# Fitting a nanobody to naphthalene 1,2-dioxygenase

This site on naphthalene 1,2-dioxygenase from Pseudomonadota mixes acidic side chains with small hydrophobic patches and exposed backbone. A binder must cover the greasy parts while compensating polar groups for the water it displaces.

Target sequence: MSGDWIDVAAQTDLPDNDVVAVRAGNGEIALYAVDGTVYATDNVCTHGNARLCDGFLEGAEIECPLHQGRFDVRTGQALCAPLTDDLRTYPVKIADGRVFVQVG

Starting nanobody: QVQLVESGGGLVQAGGSLRLSCAASGFPVRYYRIAWFRRAPGKEREFVAYIIPIDDATEYTDSVKGRFTISRDHAKNTVSLQMNSLRPEDTAVYYCAKYKSRGGEKFGYWGQGTRVTVSA

Folding the sequences together gives this model.
């Protein structure tokens, strides 16, 4: 494991088809469980000062709780162009029942 | 299923204290914003306090700052509200909720709540 990978959660603690917030280093990260696959983005919406963990996840799309802009959690792509920058995504791996996010 | 169950309410004299508890099942509270709301007789439900998952930062409505403290116990999977220096205007049914928001509106999955009555 490289020094860049941070253990952020137990895999069994992540509800399927929902979003949670975790800390990775100095970063605030949203984790999404979509059909058994875990994705990671910044937790702060690029469209406004809102936390994505407070929003509704529908399929692979997270809705910003303040402005209802939507992002694809797998790619970070803003789906309400052109007013919103894409979210930063982070690599995720599962090892020994733990979720790791690569920051840096 | 996801549930939050409030307890610890009761009758107390003004100036007294109560500690409310919110027990969660179906999800770990440490990963979510958990909020307390209250509804006084004849009034709309209002925000009281919440605790944020990453650094346990807290926010309180102005009327309870310095008197109420929200905290989280990961081992018991609970969130608590310590209420000190209670006043008659704190009389309400208190609800805890897993916090969600859409378009600026605040949502929660509510239970029956726990009643707090503060007598003069």

All structures and binding effects here are computed, so none should be taken as a measurement. Each mutant is compared with the baseline, the best design so far. Numbering is sequential along each chain; substitutions are in the binder, and their contact partners belong to the target.

## 1. G103F

Gly103 in CDR3 shares a backbone hydrogen bond with target Pro65. What does adding a ring do?

Prediction: The modelled interaction is essentially unchanged, and the baseline stays. Phe103 keeps the bond and touches His67 and Gln68 without evident benefit.

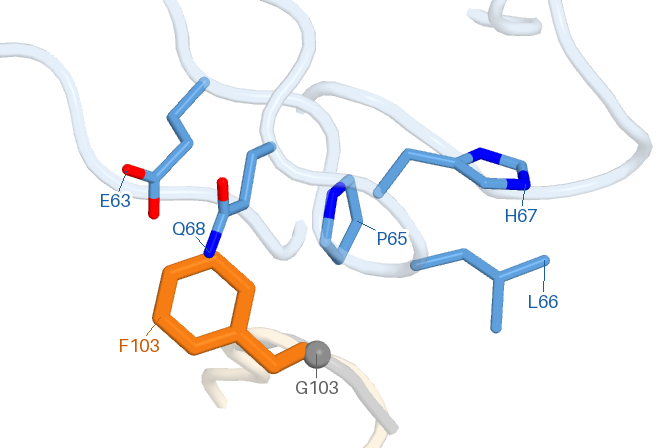
G103F near Pro65 and Gln68, with the old residue gray, the new orange and the target blue. In every panel, a dashed line is a polar contact in that particular model; the text goes by what most predictions agree on, which may be fewer bonds.

## 2. Y32W

Tyr32 in CDR1 hydrogen-bonds to target Asp18 and rests against Val20. Does tryptophan suit this spot?

Prediction: The mutant is predicted to bind far worse. It cannot be placed reliably, perhaps because the ring is too large.

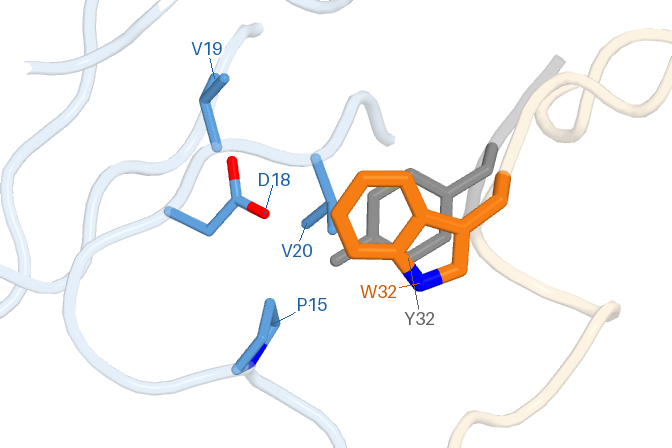
Y32W beside target Asp18 and Val20.

## 3. I54S

Ile54 in CDR2 lies against target Ala21, Val22, Arg23 and Glu28. How does serine compare?

Prediction: It underperforms badly in silico. The pose becomes uncertain, plausibly through lost hydrophobic packing.

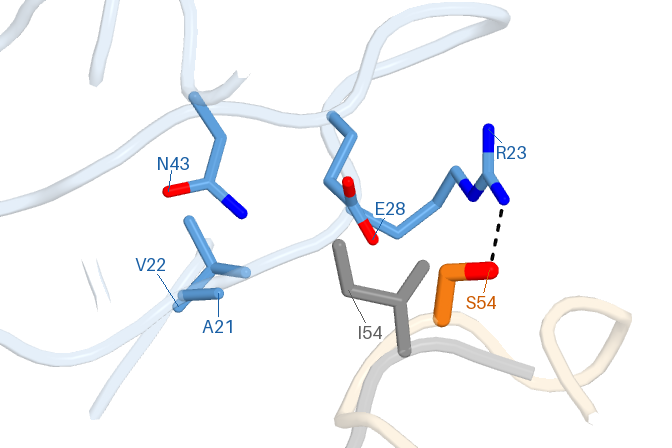
I54S near target Ala21, Val22 and Arg23.

## 4. Y32F/I54N

What if Tyr32 loses its hydroxyl near target Asp18, while Ile54, beside Val22, becomes asparagine?

Prediction: The modelled interaction gets weaker. Phe32 touches Pro15 and Val20, and Asn54 hydrogen-bonds to Glu28 and the Ala21 backbone. These gains may not repay the lost packing and Asp18 bond.

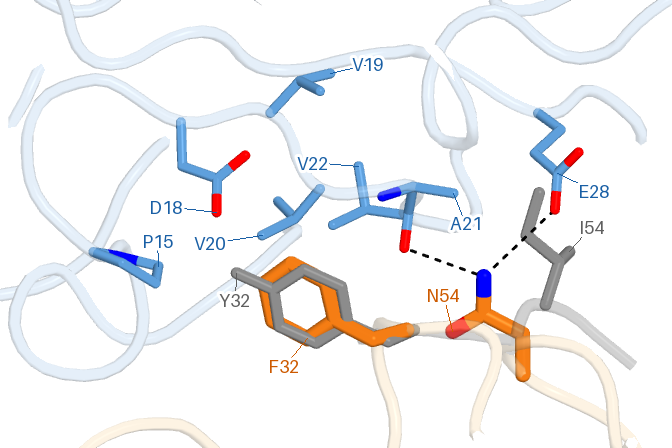
Y32F/I54N with target Asp18, Val20, Ala21 and Glu28.

## 5. R33L

Arg33 in CDR1 forms a salt bridge with target Asp54 but sits near positively charged Arg51. How does neutral leucine fare?

Prediction: It is far inferior by the score, with no dependable pose. The bridge probably outweighs the repulsion.

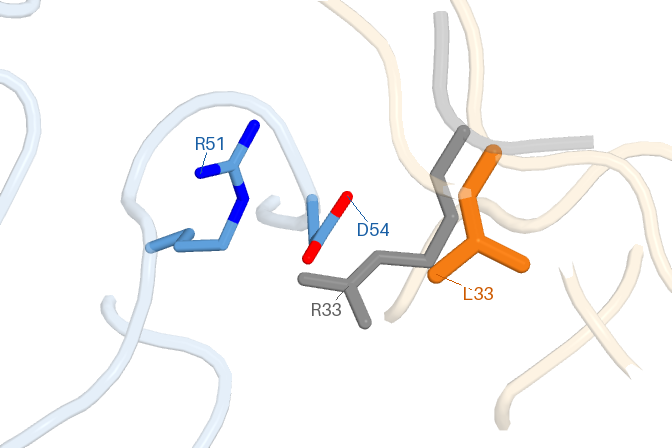
R33L with target Arg51 and Asp54.

## 6. I54V/G103D

Ile54 covers the target strand around Val22, and Gly103 bonds to Pro65. What do valine and aspartate do?

Prediction: This mutant is predicted to bind better and becomes the baseline. Val54 keeps isoleucine's partners, while Asp103 retains the bond and adds Gln68 contact. Either could be responsible.

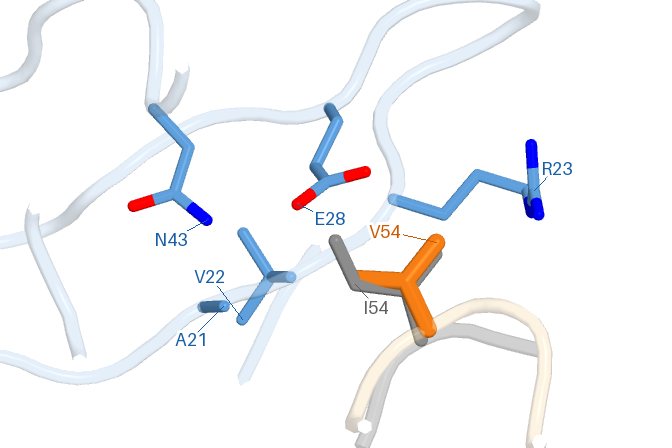
I54V against target Ala21, Val22, Arg23 and Glu28.

## 7. P28A/I52S/D103G

Pro28 in CDR1 touches target Asp13, Ile52 in CDR2 touches Arg51, and Asp103 meets Pro65 and Gln68. What if all three shrink?

Prediction: The combination underperforms in silico. Ser52 and binder Asp55 gain polar contacts with Arg51, but Ala28 disengages, Gly103 only grazes its partners, and binder Lys98 loses its Asp18 bridge. The losses apparently dominate.

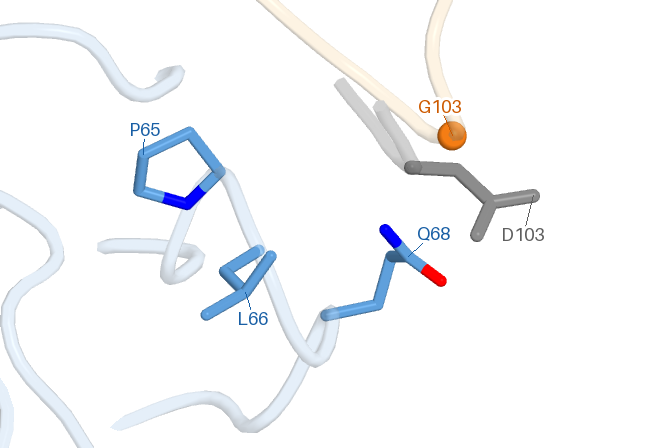
D103G near target Pro65 and Gln68.

## 8. Y99L/D103S

In CDR3, Tyr99 leans on target Asp54, and Asp103 engages Pro65 and Gln68. How do leucine and serine compare?

Prediction: The pair is inferior by the score. Both largely disengage, and backbone bonds from binder Tyr31 to Ala21 and binder Gly104 to Pro65 disappear, suggesting wider loosening.

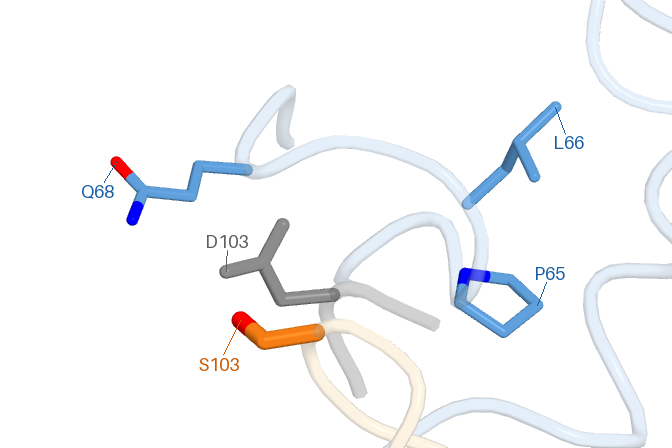
D103S beside target Pro65 and Gln68.

## 9. F107H

Phe107 in CDR3 has no lasting target contact. Does histidine change anything?

Prediction: The modelled interaction gets much weaker, and the pose is unreliable. The contacts do not explain why.

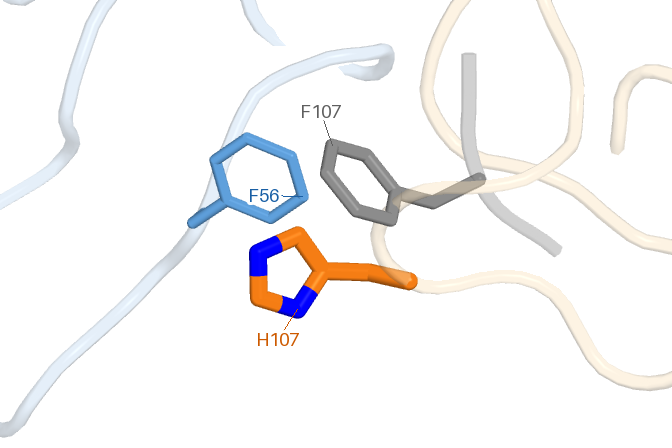
F107H with target Phe56.

## 10. P28L

Pro28 sits against target Asp13. What does the more flexible leucine do?

Prediction: It outperforms in silico and joins the baseline. Leu28 still touches Asp13, and binder Tyr32 gains a hydrogen bond to the Val19 backbone, perhaps because CDR1 settles differently.

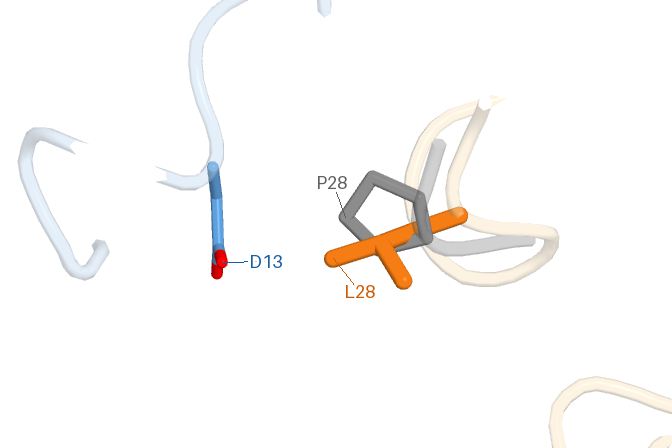
P28L beside target Asp13.

## 11. I52S

Ile52 rests against target Arg51. What happens with serine alone?

Prediction: The mutant is predicted to bind much worse. Ser52 scarcely reaches Arg51, and bonds to target Asp18, Val19 and Ala21 vanish elsewhere. Isoleucine's bulk may brace the neighbouring loops.

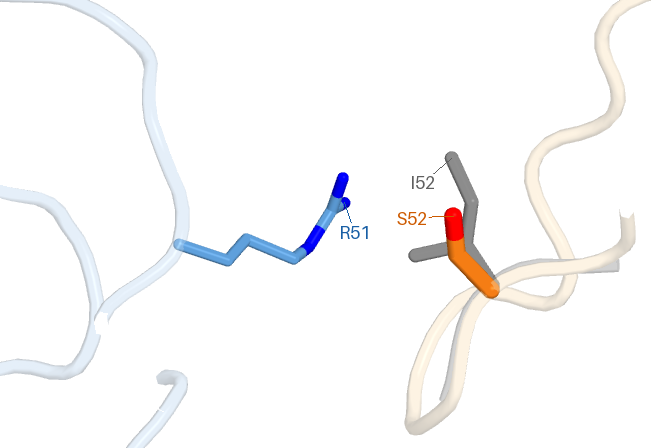
I52S next to target Arg51.

## 12. L28F/R102Y

Leu28 touches target Asp13, while Arg102 in CDR3 lies on Phe56 and bridges to Glu58 and Glu63. What if both turn aromatic?

Prediction: The result is far inferior by the score. Phe28 keeps its contact, but Tyr102 holds none steadily. Lost charge pairing is a likely cause, though it is not isolated.

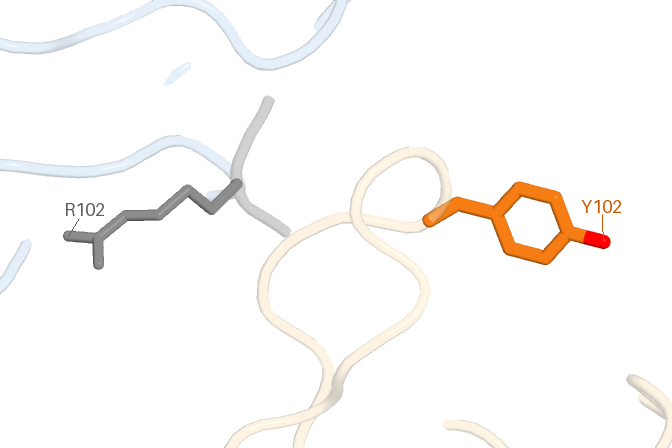
R102Y, with the old binder overlaid on the new pose and no target residue near enough to draw.

## 13. V54Q/K100F

Val54 covers the target's Val22 strand. Lys100 in CDR3 bridges to Asp18 and hydrogen-bonds to the Cys53 and Gly55 backbones. How do glutamine and phenylalanine fare?

Prediction: They underperform severely in silico, leaving no trustworthy pose. Phenylalanine cannot supply lysine's polar bonds, and glutamine may suit the strand poorly.

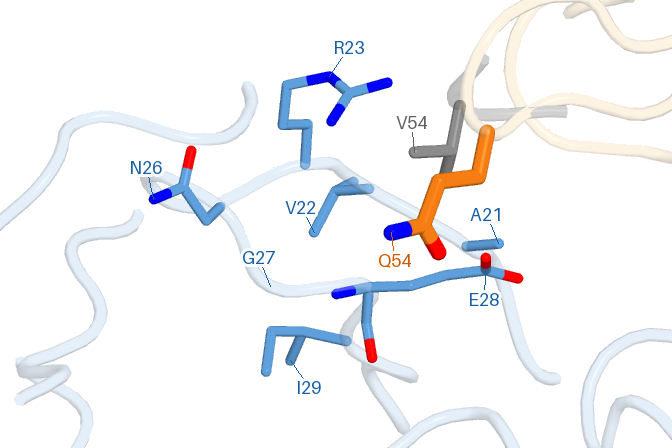
V54Q overlaid on the earlier pose, near target Val22, Arg23 and Glu28.

## 14. Y31F/G104H

Tyr31 in CDR1 touches target Ala9, Val20 and Val22 and hydrogen-bonds to Asp13; Gly104 bonds to the Pro65 backbone. What follows from replacing both?

Prediction: Predicted binding is about level, so the baseline stays. Phe31 loses the Asp13 bond but keeps both valines and adds Leu14, while positions 103 and 104 lose their Pro65 bonds. The new packing may compensate.

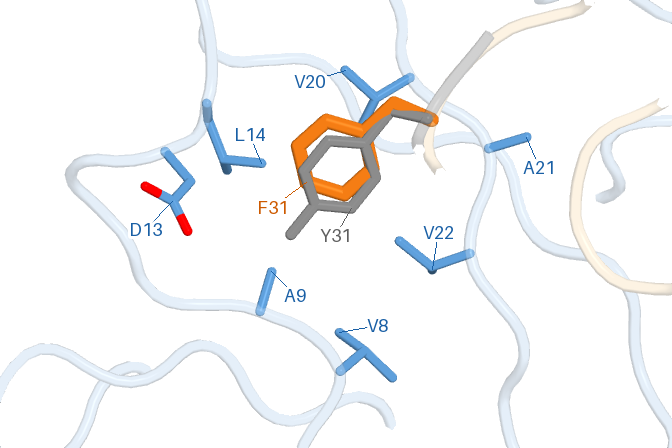
Y31F among target Asp13, Leu14, Val20 and Val22.

## 15. D103A/K106P/F107H

Asp103 meets target Pro65 and Gln68, whereas Lys106 and Phe107 lack stable partners. What does this CDR3 combination do?

Prediction: The modelled interaction gets stronger, and all three substitutions carry forward. Ala103 keeps both partners, His107 reaches Phe56, and binder Ser101 gains a bond to the Pro65 backbone. Pro106 makes no lasting contact but may reshape the loop to accommodate histidine.

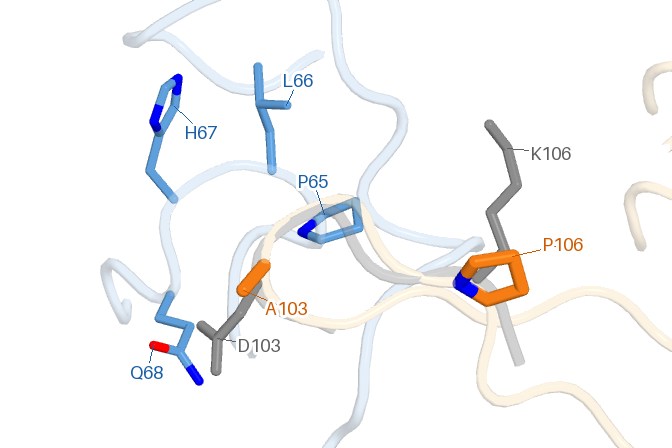
D103A/K106P with target Pro65 and Gln68.

## 16. Y32W

Tyr32 now lies along target Asp18, Val19 and Val20, bonding to the Val19 backbone. How does tryptophan fare here?

Prediction: It is again predicted to bind far worse. No convincing pose emerges, consistent with limited room.

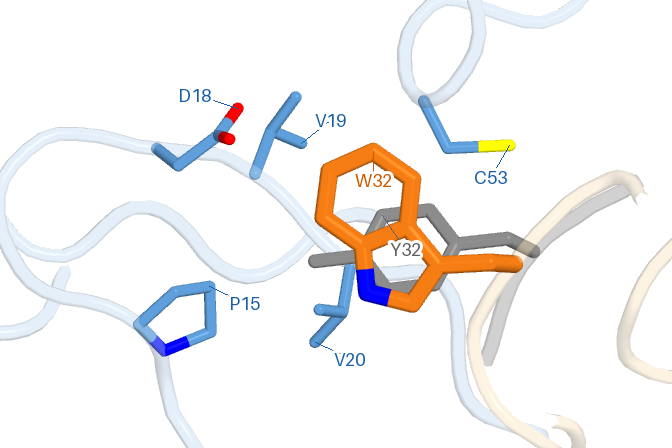
Y32W near target Asp18, Val19 and Val20.

## 17. K100T

Lys100 links target Asp18 with the Cys53 and Gly55 backbones. What does threonine do instead?

Prediction: The modelled interaction gets far weaker. Thr100 only brushes Asp18 and Gly55, and CDR1 loses bonds to Val19 and Ala21. Lysine's reach and charge probably both matter.

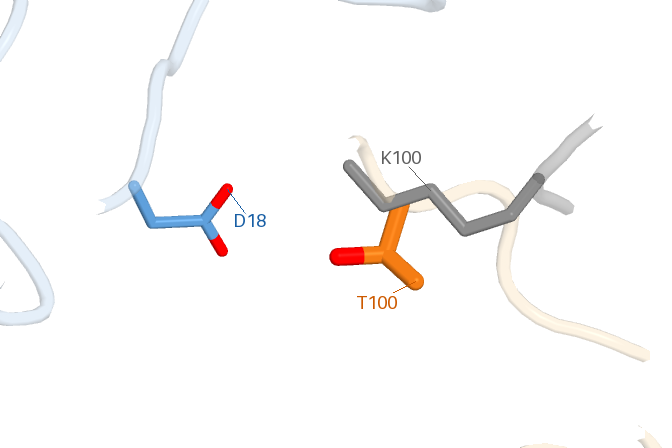
K100T near target Asp18, with the old binder overlaid on the new pose.

## 18. V54E/S101M

Val54 touches target Ala21, Val22, Arg23 and Glu28; Ser101 bonds to the Asp54 and Pro65 backbones. How do glutamate and methionine compare?

Prediction: They underperform by a wide margin in silico. Glu54 retains only Ala21 and Val22, and Met101 loses both bonds. Repulsion from Glu28 and methionine's bulk could each contribute.

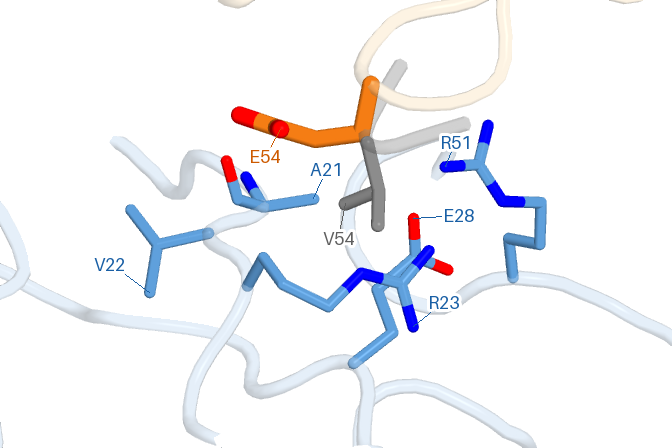
V54E with target Ala21, Val22 and Glu28.

## What this target wants

The best design is mutant 15, carrying P28L/I54V/D103A/K106P/F107H. It is predicted to bind far better than the start, with a confidently modelled interface.

Final sequence: QVQLVESGGGLVQAGGSLRLSCAASGFLVRYYRIAWFRRAPGKEREFVAYIIPVDDATEYTDSVKGRFTISRDHAKNTVSLQMNSLRPEDTAVYYCAKYKSRAGEPHGYWGQGTRVTVSA

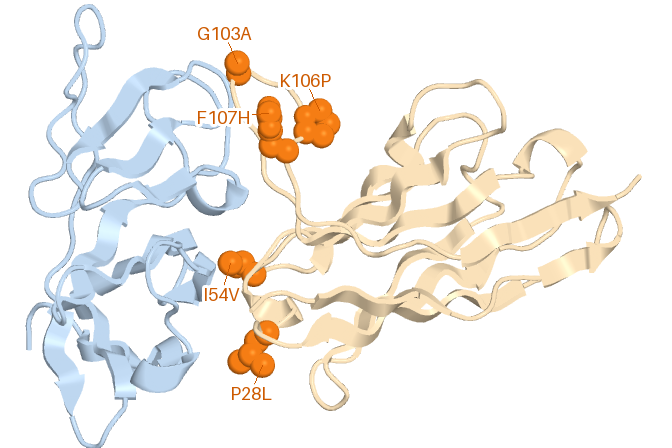
The final complex, with the target pale blue, the binder pale orange and changed side chains as orange spheres.

The predictions favor positive binder residues facing the target's acids: Arg33 at Asp54, Lys98 and Lys100 at Asp18, and Arg102 at Glu58 and Glu63. Beside them, they favor single aromatic rings at binder positions 31 and 32 over target Val20, leucine at 28, and branched hydrophobic residues at 52 and 54.

In CDR3, the favored arrangement keeps Ser101, Ala103 and Gly104 bonded to the target backbone. Position 103 accepts varied side chains, while His107 is favored only in the combination with Ala103 and Pro106. The predictions argue against tryptophan at 32, serine at 52, polar residues at 54, and removing the charge at 33, 100 or, less certainly, 102.